Minibinder design against an Oikopleura dioica NTF2-related export protein

The most distinctive residue of this site is a phenylalanine on a helix near the target's N-terminus, the lone aromatic side chain in a surface of helix and strand. The target is an NTF2-related export protein from Oikopleura dioica, possibly just one domain of it, and the binder is a 67-residue miniprotein. All structures here are computed, and each verdict on binding comes from a predicted score for the interface, not from measurement.

Target sequence: MNDKEFKERTEDAEQAAQQLCDSYYECLDKKRHQIHRMYAESSILIYDGKRLKSQDEIKKQLNEGDESNHRIETLDVQPVDDSMTDGKSSFLISAAGSVRFGTKSAIQKVFNHHFVVAKVDGHLKIISQTVRHFSEIERRR

Starting binder: MSEALQEAVRVILRLLEFRGFTVKDVDVRERGDKYIVRVIVQDKDGNLQVKIYILYRDGPFEALLLQ

In silico complex, binder last:
């Protein structure tokens, strides 16, 4: 891989990760009734082990959850050549950090989110996603 | 760049190398209330990854890196 290809692939990947970070968590935390629009029509979400196979199932699951506030601490992205996206630019994006659920006595968890995304007409669409939460964060203070 | 930030970056790079990544590029930027550390790595299979560490001013850098 020459220097130009290296730079272009890494810049595209970083841009995709930033676009996802900026839009998905803002939507999930503050505009959750619209969150289903970020998914492709036939997307699959695995939510803490529960398989959701349609945009409607995803909408229902995510809108039944408590209010959340995500704080992203790490973001990994890898460009992929994936025929599952019909030759569209595709990225594997992993986000990790902490999330608070609820408003009064908020429960804090560690999250890991893994996304396969593709650019469709200038917009990122989530093709598949895995969500894991861990029930406690030990903090040494 | 502060000494605490410099140390956090050094720890990030050491952990990545310990995990078997080859570090290809490092960029550190300040954005509002946080620092963005971008590290471009290549794994042993030749795959490129962009790793972005978001270090918040109100959080301990060390705690983020001890996961």

That phenylalanine is target F6, which binder K24, I40 and L48 touch at the outset. The binder's third strand runs along a target strand, with backbone hydrogen bonds from V50, I52 and I54 to target V77, L75 and E73. Binder R38, K51 and D58 form salt bridges with target E14, D76 and R71, respectively. Each variant is made from, and compared with, the template, meaning the best design so far.

Variant 1. The changes are K to M at position 24, R to Q at position 38 and K to V at position 51, and the predicted effect is strongly negative. The binder can no longer be placed reliably. In the template, these residues, one on each strand, supply a contact with target F6 and the salt bridges to target E14 and D76. Stripping positive charge from beside those acids is a plausible cause, though no single change can be blamed.

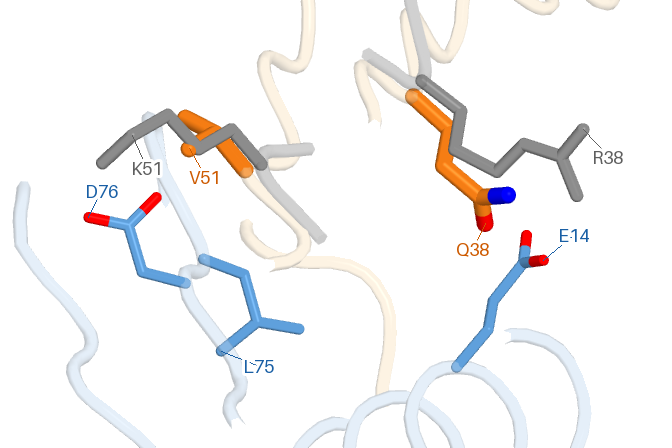
K to V at position 51 and R to Q at position 38 near target E14, L75 and D76, with the variant overlaid on the earlier pose, old side chains gray, new ones orange and target residues blue. Each close-up shows one of several predicted models, with close polar atoms joined by dashes; the text goes by what most predictions agree on, which may be fewer bonds.

Variant 2. With N to L at position 47, predicted affinity is essentially unchanged. The asparagine, on the third strand, only grazes target Q78, and the leucine finds no lasting partner. The template keeps N47.

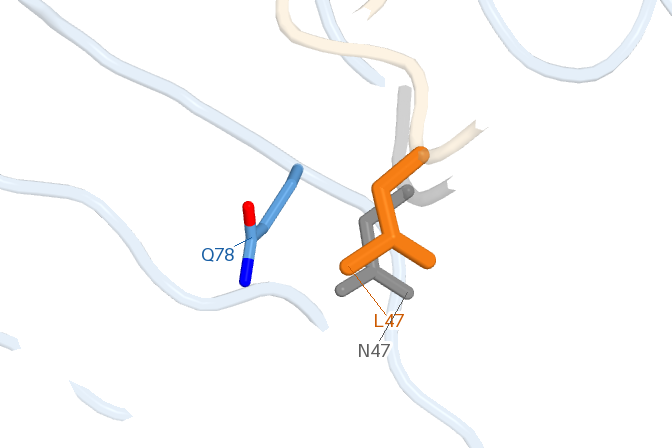
N to L at position 47, beside target Q78.

Variant 3. G to E at position 59 comes out ahead in the prediction. The loop glycine hardly reaches target R71, while the glutamate lies close to target E73, a like charge that would normally repel it. Its own contacts therefore do not explain the gain. Elsewhere, binder L66 in the second helix now rests against target E73, A96 and G97, so the benefit may be indirect. E59 enters the template.

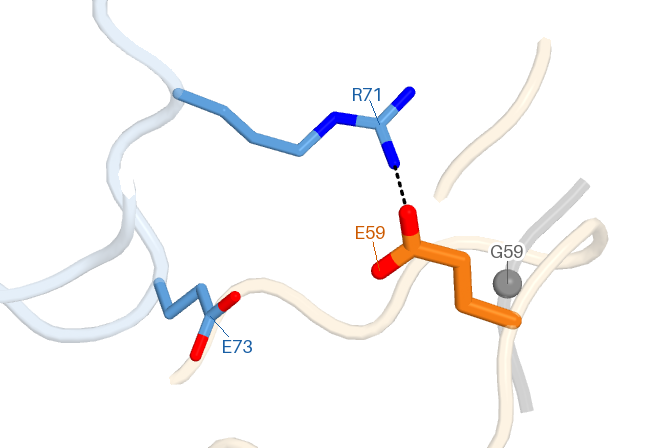
G to E at position 59, with target R71 and E73.

Variant 4. I to F at position 54 is superior by the score. Both residues, on the third strand, lie against target I72 and E73 and make the backbone hydrogen bond to E73. With the partners unchanged, a reasonable inference is that the broad aromatic ring covers this stretch of target strand more fully. F54 is carried forward.

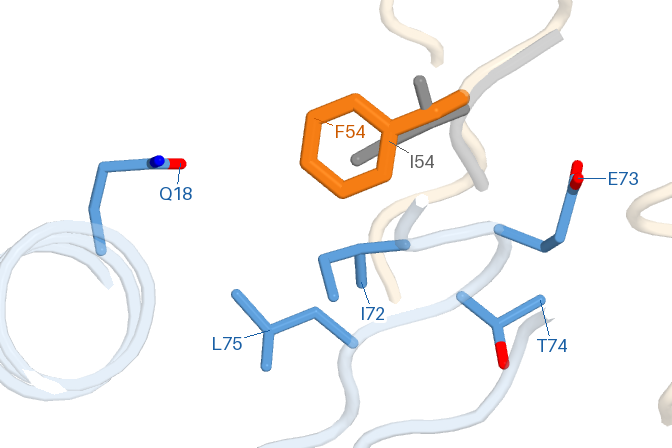
I to F at position 54, among target Q18, I72, E73, T74 and L75.

Variant 5. This combines F to N at position 54, Y to E at position 56 and L to V at position 66. Predicted affinity decreases sharply, and no dependable binding pose emerges. In the template, the two rings cover target R71 through E73, and L66 touches target E73, A96, G97 and V110. Shrinking all of these side chains probably removes too much packing, and the new glutamate adds negative charge near target E73. The template stands.

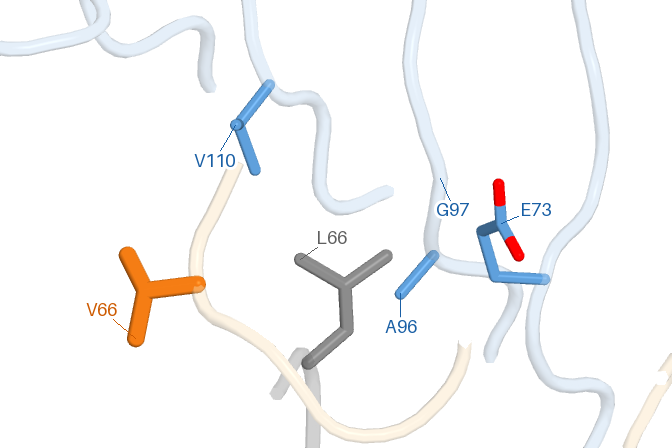
L to V at position 66 near target E73, A96, G97 and V110, with the variant superimposed on the earlier pose.

Variant 6. Together, I to Y at position 52 and A to F at position 63 are expected to hurt badly. Again the prediction cannot settle on a complex. In the template, I52 sits mid-strand, touching target L75 and bonding to its backbone, while A63 in the second helix meets target E73. Either large ring might crowd these close contacts or disturb the binder's fold. Neither is kept.

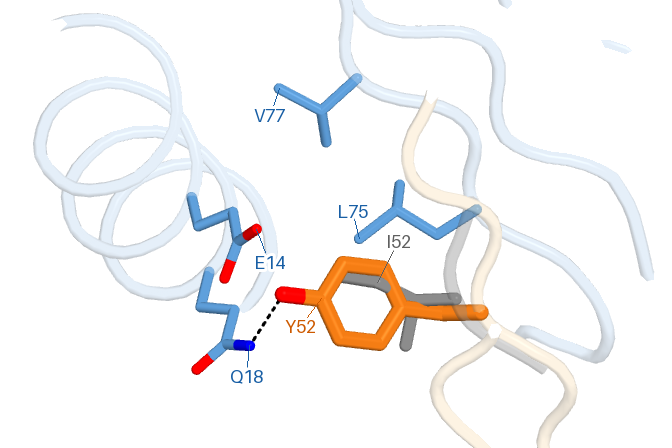
I to Y at position 52, with target E14, Q18, L75 and V77.

Variant 7. The pairing of V to L at position 50 with Y to H at position 56 falls far behind in the prediction. The leucine retains the backbone bond to target V77 and the contact with T10, but its side chain meets E14 in place of V77. The histidine keeps the bond to the target I72 backbone and adds one to R71, yet loses E73. Despite a new salt bridge from binder R31 to target D22, the N-terminal helix region loosens: binder K24, I40 and L48 lose target F6, T10 and M1, respectively. The longer leucine may push that helix away, but the histidine could share the blame.

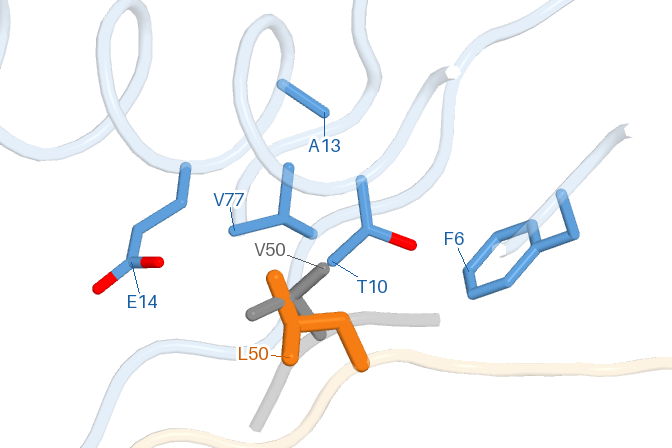
V to L at position 50, surrounded by target F6, T10, A13, E14 and V77.

Variant 8. With R to K at position 29 and Y to K at position 56, the design is inferior by the score. Position 29, on the first strand, stays clear of the target with either residue. At 56, the tyrosine's packing and its bond to the target I72 backbone give way to a positive charge beside target R71, and binder D58 loses its salt bridge to that arginine. Repulsion and the missing ring make position 56 the likelier cause. Both changes are dropped.

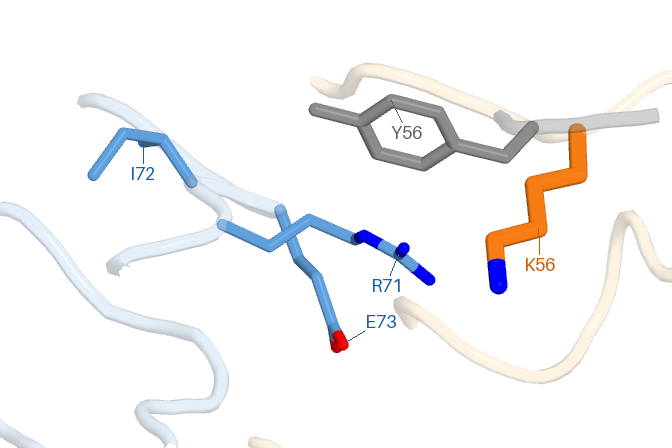
Y to K at position 56, next to target R71, I72 and E73.

Variant 9. The predicted effect of N to E at position 47 is neutral. The light touch on target Q78 disappears, as do packing contacts from binder K51 to target D76 and from Y56 and E62 to target E73. Since neither leucine nor glutamate matters much here, the position looks peripheral, and N47 stays.

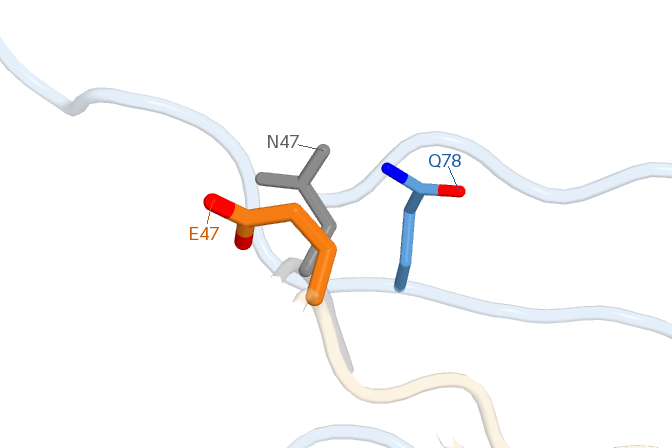
N to E at position 47, beside target Q78.

Variant 10. Predicted affinity decreases with F to I at position 54 and E to P at position 62. Both positions keep their target partners, I72 and E73 for the first and E73 for the second, but the binder shifts. It gives up contacts with target M1, F6 and T10 and picks up others with D3, K7 and Q18. Variant 4 suggests that losing the ring accounts for some of the cost; the proline in the second helix may add to it. The template is retained.

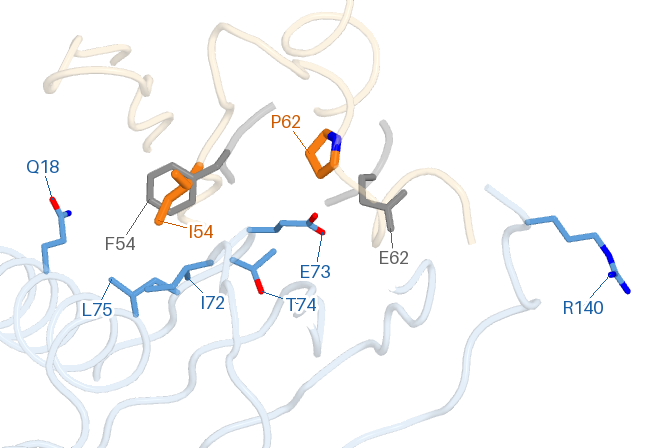
F to I at position 54 and E to P at position 62, with target Q18, I72, E73, T74, L75 and R140.

Variant 11. I to K at position 40 finishes level with the template in the prediction. The lysine, on the second strand, preserves the contacts with target F6 and T10, presumably through its hydrocarbon stem, and adds a hydrogen bond to T10. Binder L48 also reaches target R9, T10 and P79, while K51 loses packing against target D76. The extra contacts bring no net gain, and I40 remains.

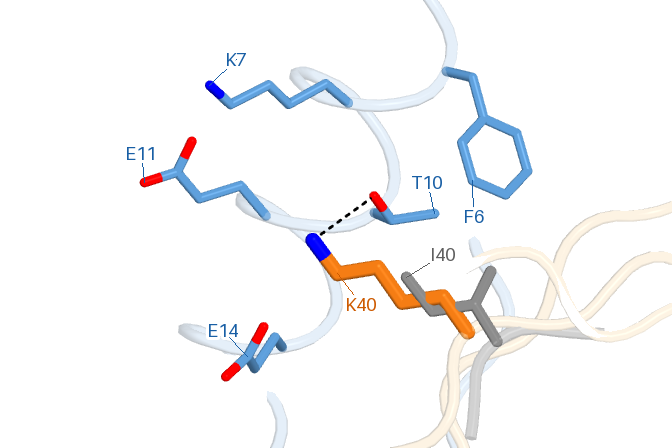
I to K at position 40, facing target F6, K7, T10, E11 and E14.

Variant 12. For D to A at position 27 together with L to P at position 48, the predicted effect is positive. Position 27, on the first strand, has no stable target contact before or after. The proline keeps the leucine's partners, target M1 and F6, and adds T10 and P79, while binder Q42 comes against F6. A compact ring may fit this corner more snugly, although an indirect contribution from the alanine cannot be excluded. Both join the template.

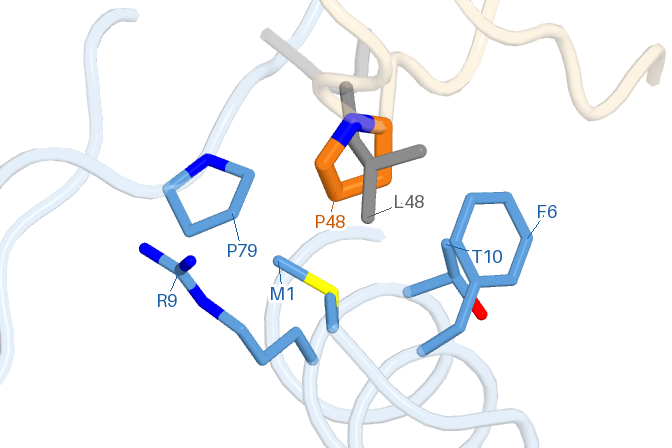
L to P at position 48, with target M1, F6, R9, T10 and P79.

Variant 13. The changes Q to L at position 42, R to K at position 57 and L to P at position 64 are jointly expected to help. Position 42, on the second strand, touches target F6 as either residue, and loop position 57 stays off the target. P64, in the second helix, gains a contact with target E73 that the leucine lacks, while binder P48 loses target T10 and P79. This variant alone cannot apportion the credit, and all three changes go forward.

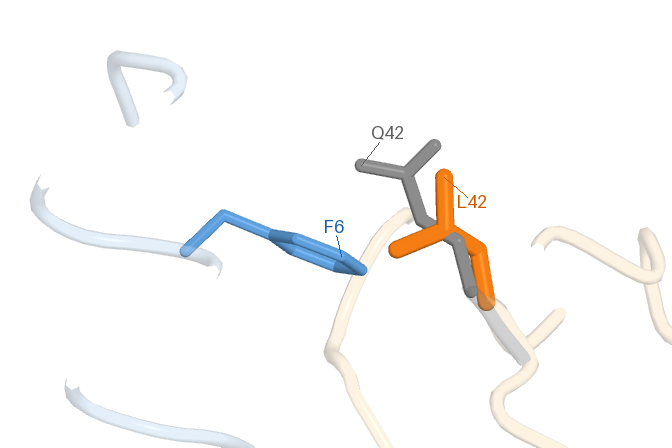
Q to L at position 42, against target F6.

Variant 14. D to F at position 58 is inferior by the score. The loop aspartate forms a salt bridge with target R71, whereas the phenylalanine finds nothing to hold, and binder P64 slips off target E73. The lost charge pair is the simplest explanation, so D58 stays.

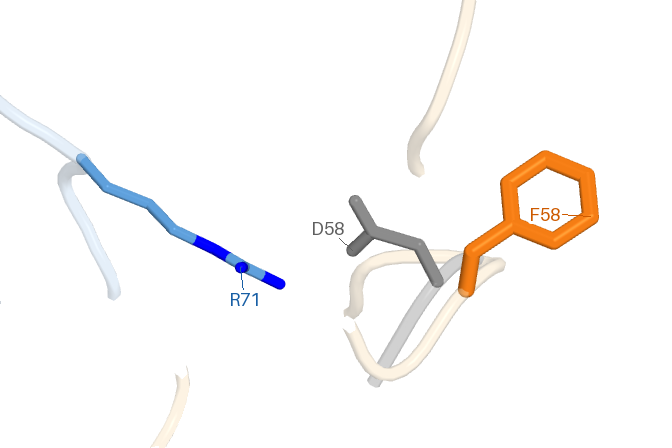
D to F at position 58, near target R71.

Variant 15. With V to Y at position 50 alone, predicted affinity decreases steeply. The valine sits among target T10, E14 and V77. The tyrosine keeps the backbone bond to V77, hydrogen bonds to T10 and reaches A13 and P79, but binder K24 and L42 lose target F6, and Q49 loses its hydrogen bond to target Q78. As suspected in variant 7, a larger side chain here seems to wedge the target helix away from the binder. The valine is kept.

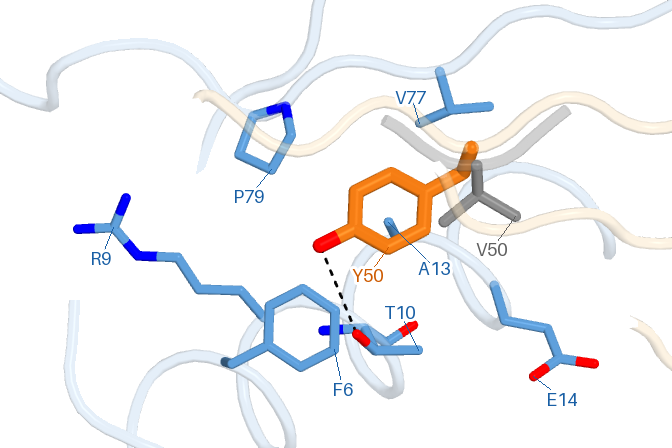
V to Y at position 50, amid target F6, R9, T10, A13, E14, V77 and P79.

Variant 16. Reverting L to Q at position 42 is expected neither to help nor to hurt. The glutamine still touches target F6. Binder P48 regains target T10 and P79, while Q49 loses its bond to target Q78 and F54 its contact with target L75. The gain in variant 13 thus probably comes from position 57 or 64, and only 64 touches the target. L42 stays in the template.

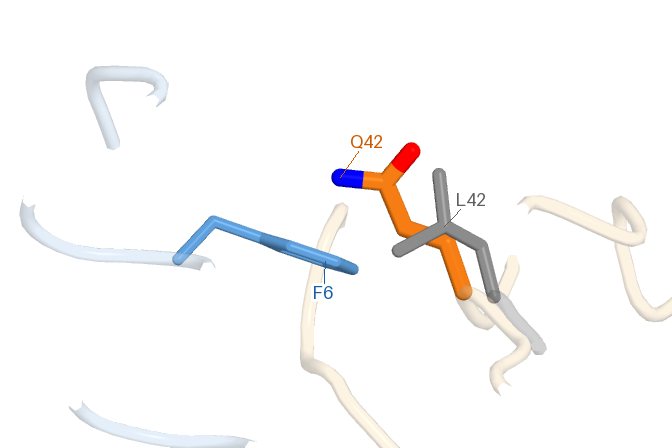
L to Q at position 42, against target F6.

Variant 17. The combination of Y to F at position 56, E to A at position 59 and Q to E at position 67 comes out behind in the prediction. Without the hydroxyl, residue 56 still touches target R71 but loses the bond to the target I72 backbone. Alanine removes the salt bridge that E59 makes with R71 in the current template. The terminal Q67 hydrogen bonds to target E73 and touches T74 and A96, whereas glutamate makes no stable contact, perhaps repelled by E73. Any of these losses could matter, and the changes are discarded.

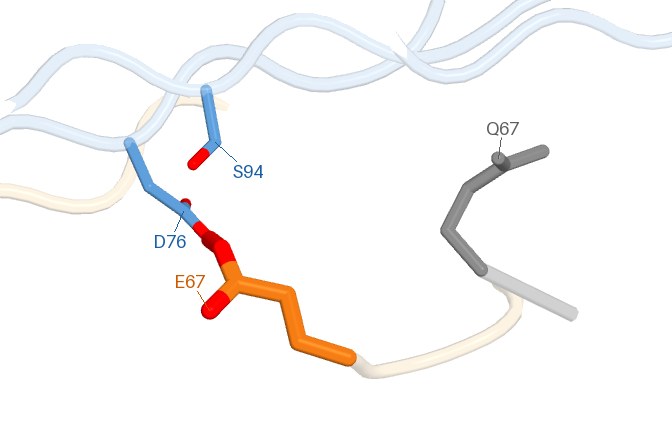
Q to E at position 67, with target D76 and S94 and the old binder overlaid on the new pose.

The best design overall is variant 13, which is far superior to the start by the score and has a confidently predicted interface. It differs from the start by A27, L42, P48, F54, K57, E59 and P64.

Final binder: MSEALQEAVRVILRLLEFRGFTVKDVAVRERGDKYIVRVIVLDKDGNPQVKIYFLYKDEPFEAPLLQ

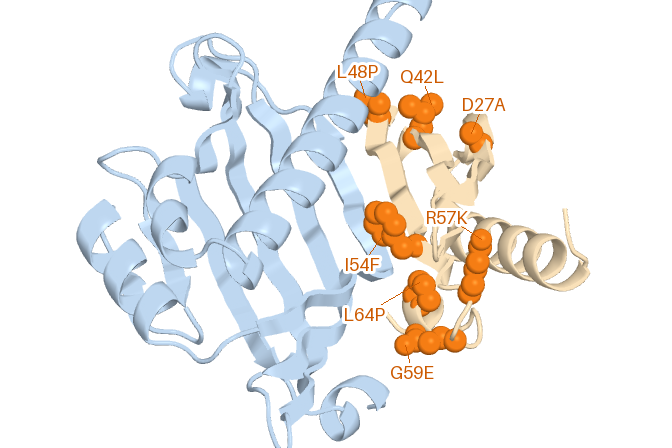
The final complex, with the target pale blue, the binder pale orange and side chains that differ from the start as orange spheres.

The predictions favor a binder whose strand pairs with target E73, L75 and V77 through positions 54, 52 and 50. They prefer valine at 50 and phenylalanine over isoleucine at 54. Isoleucine at 52 and tyrosine at 56 are worth keeping, though replacements are tested only alongside other changes. Around target F6, the best design uses K24, I40, L42 and P48; lysine at 40 and glutamine at 42 are tolerated, and position 47 appears permissive.

The favored charges are acids at 58 and 59, near target R71, and probably bases at 38 and 51, opposite target E14 and D76. The predictions argue against bulk at 50 and against removing the acid at 58. On evidence from combined changes, they also discourage a charged residue at 56, large rings at 52 and 63, and an acidic side chain at 67.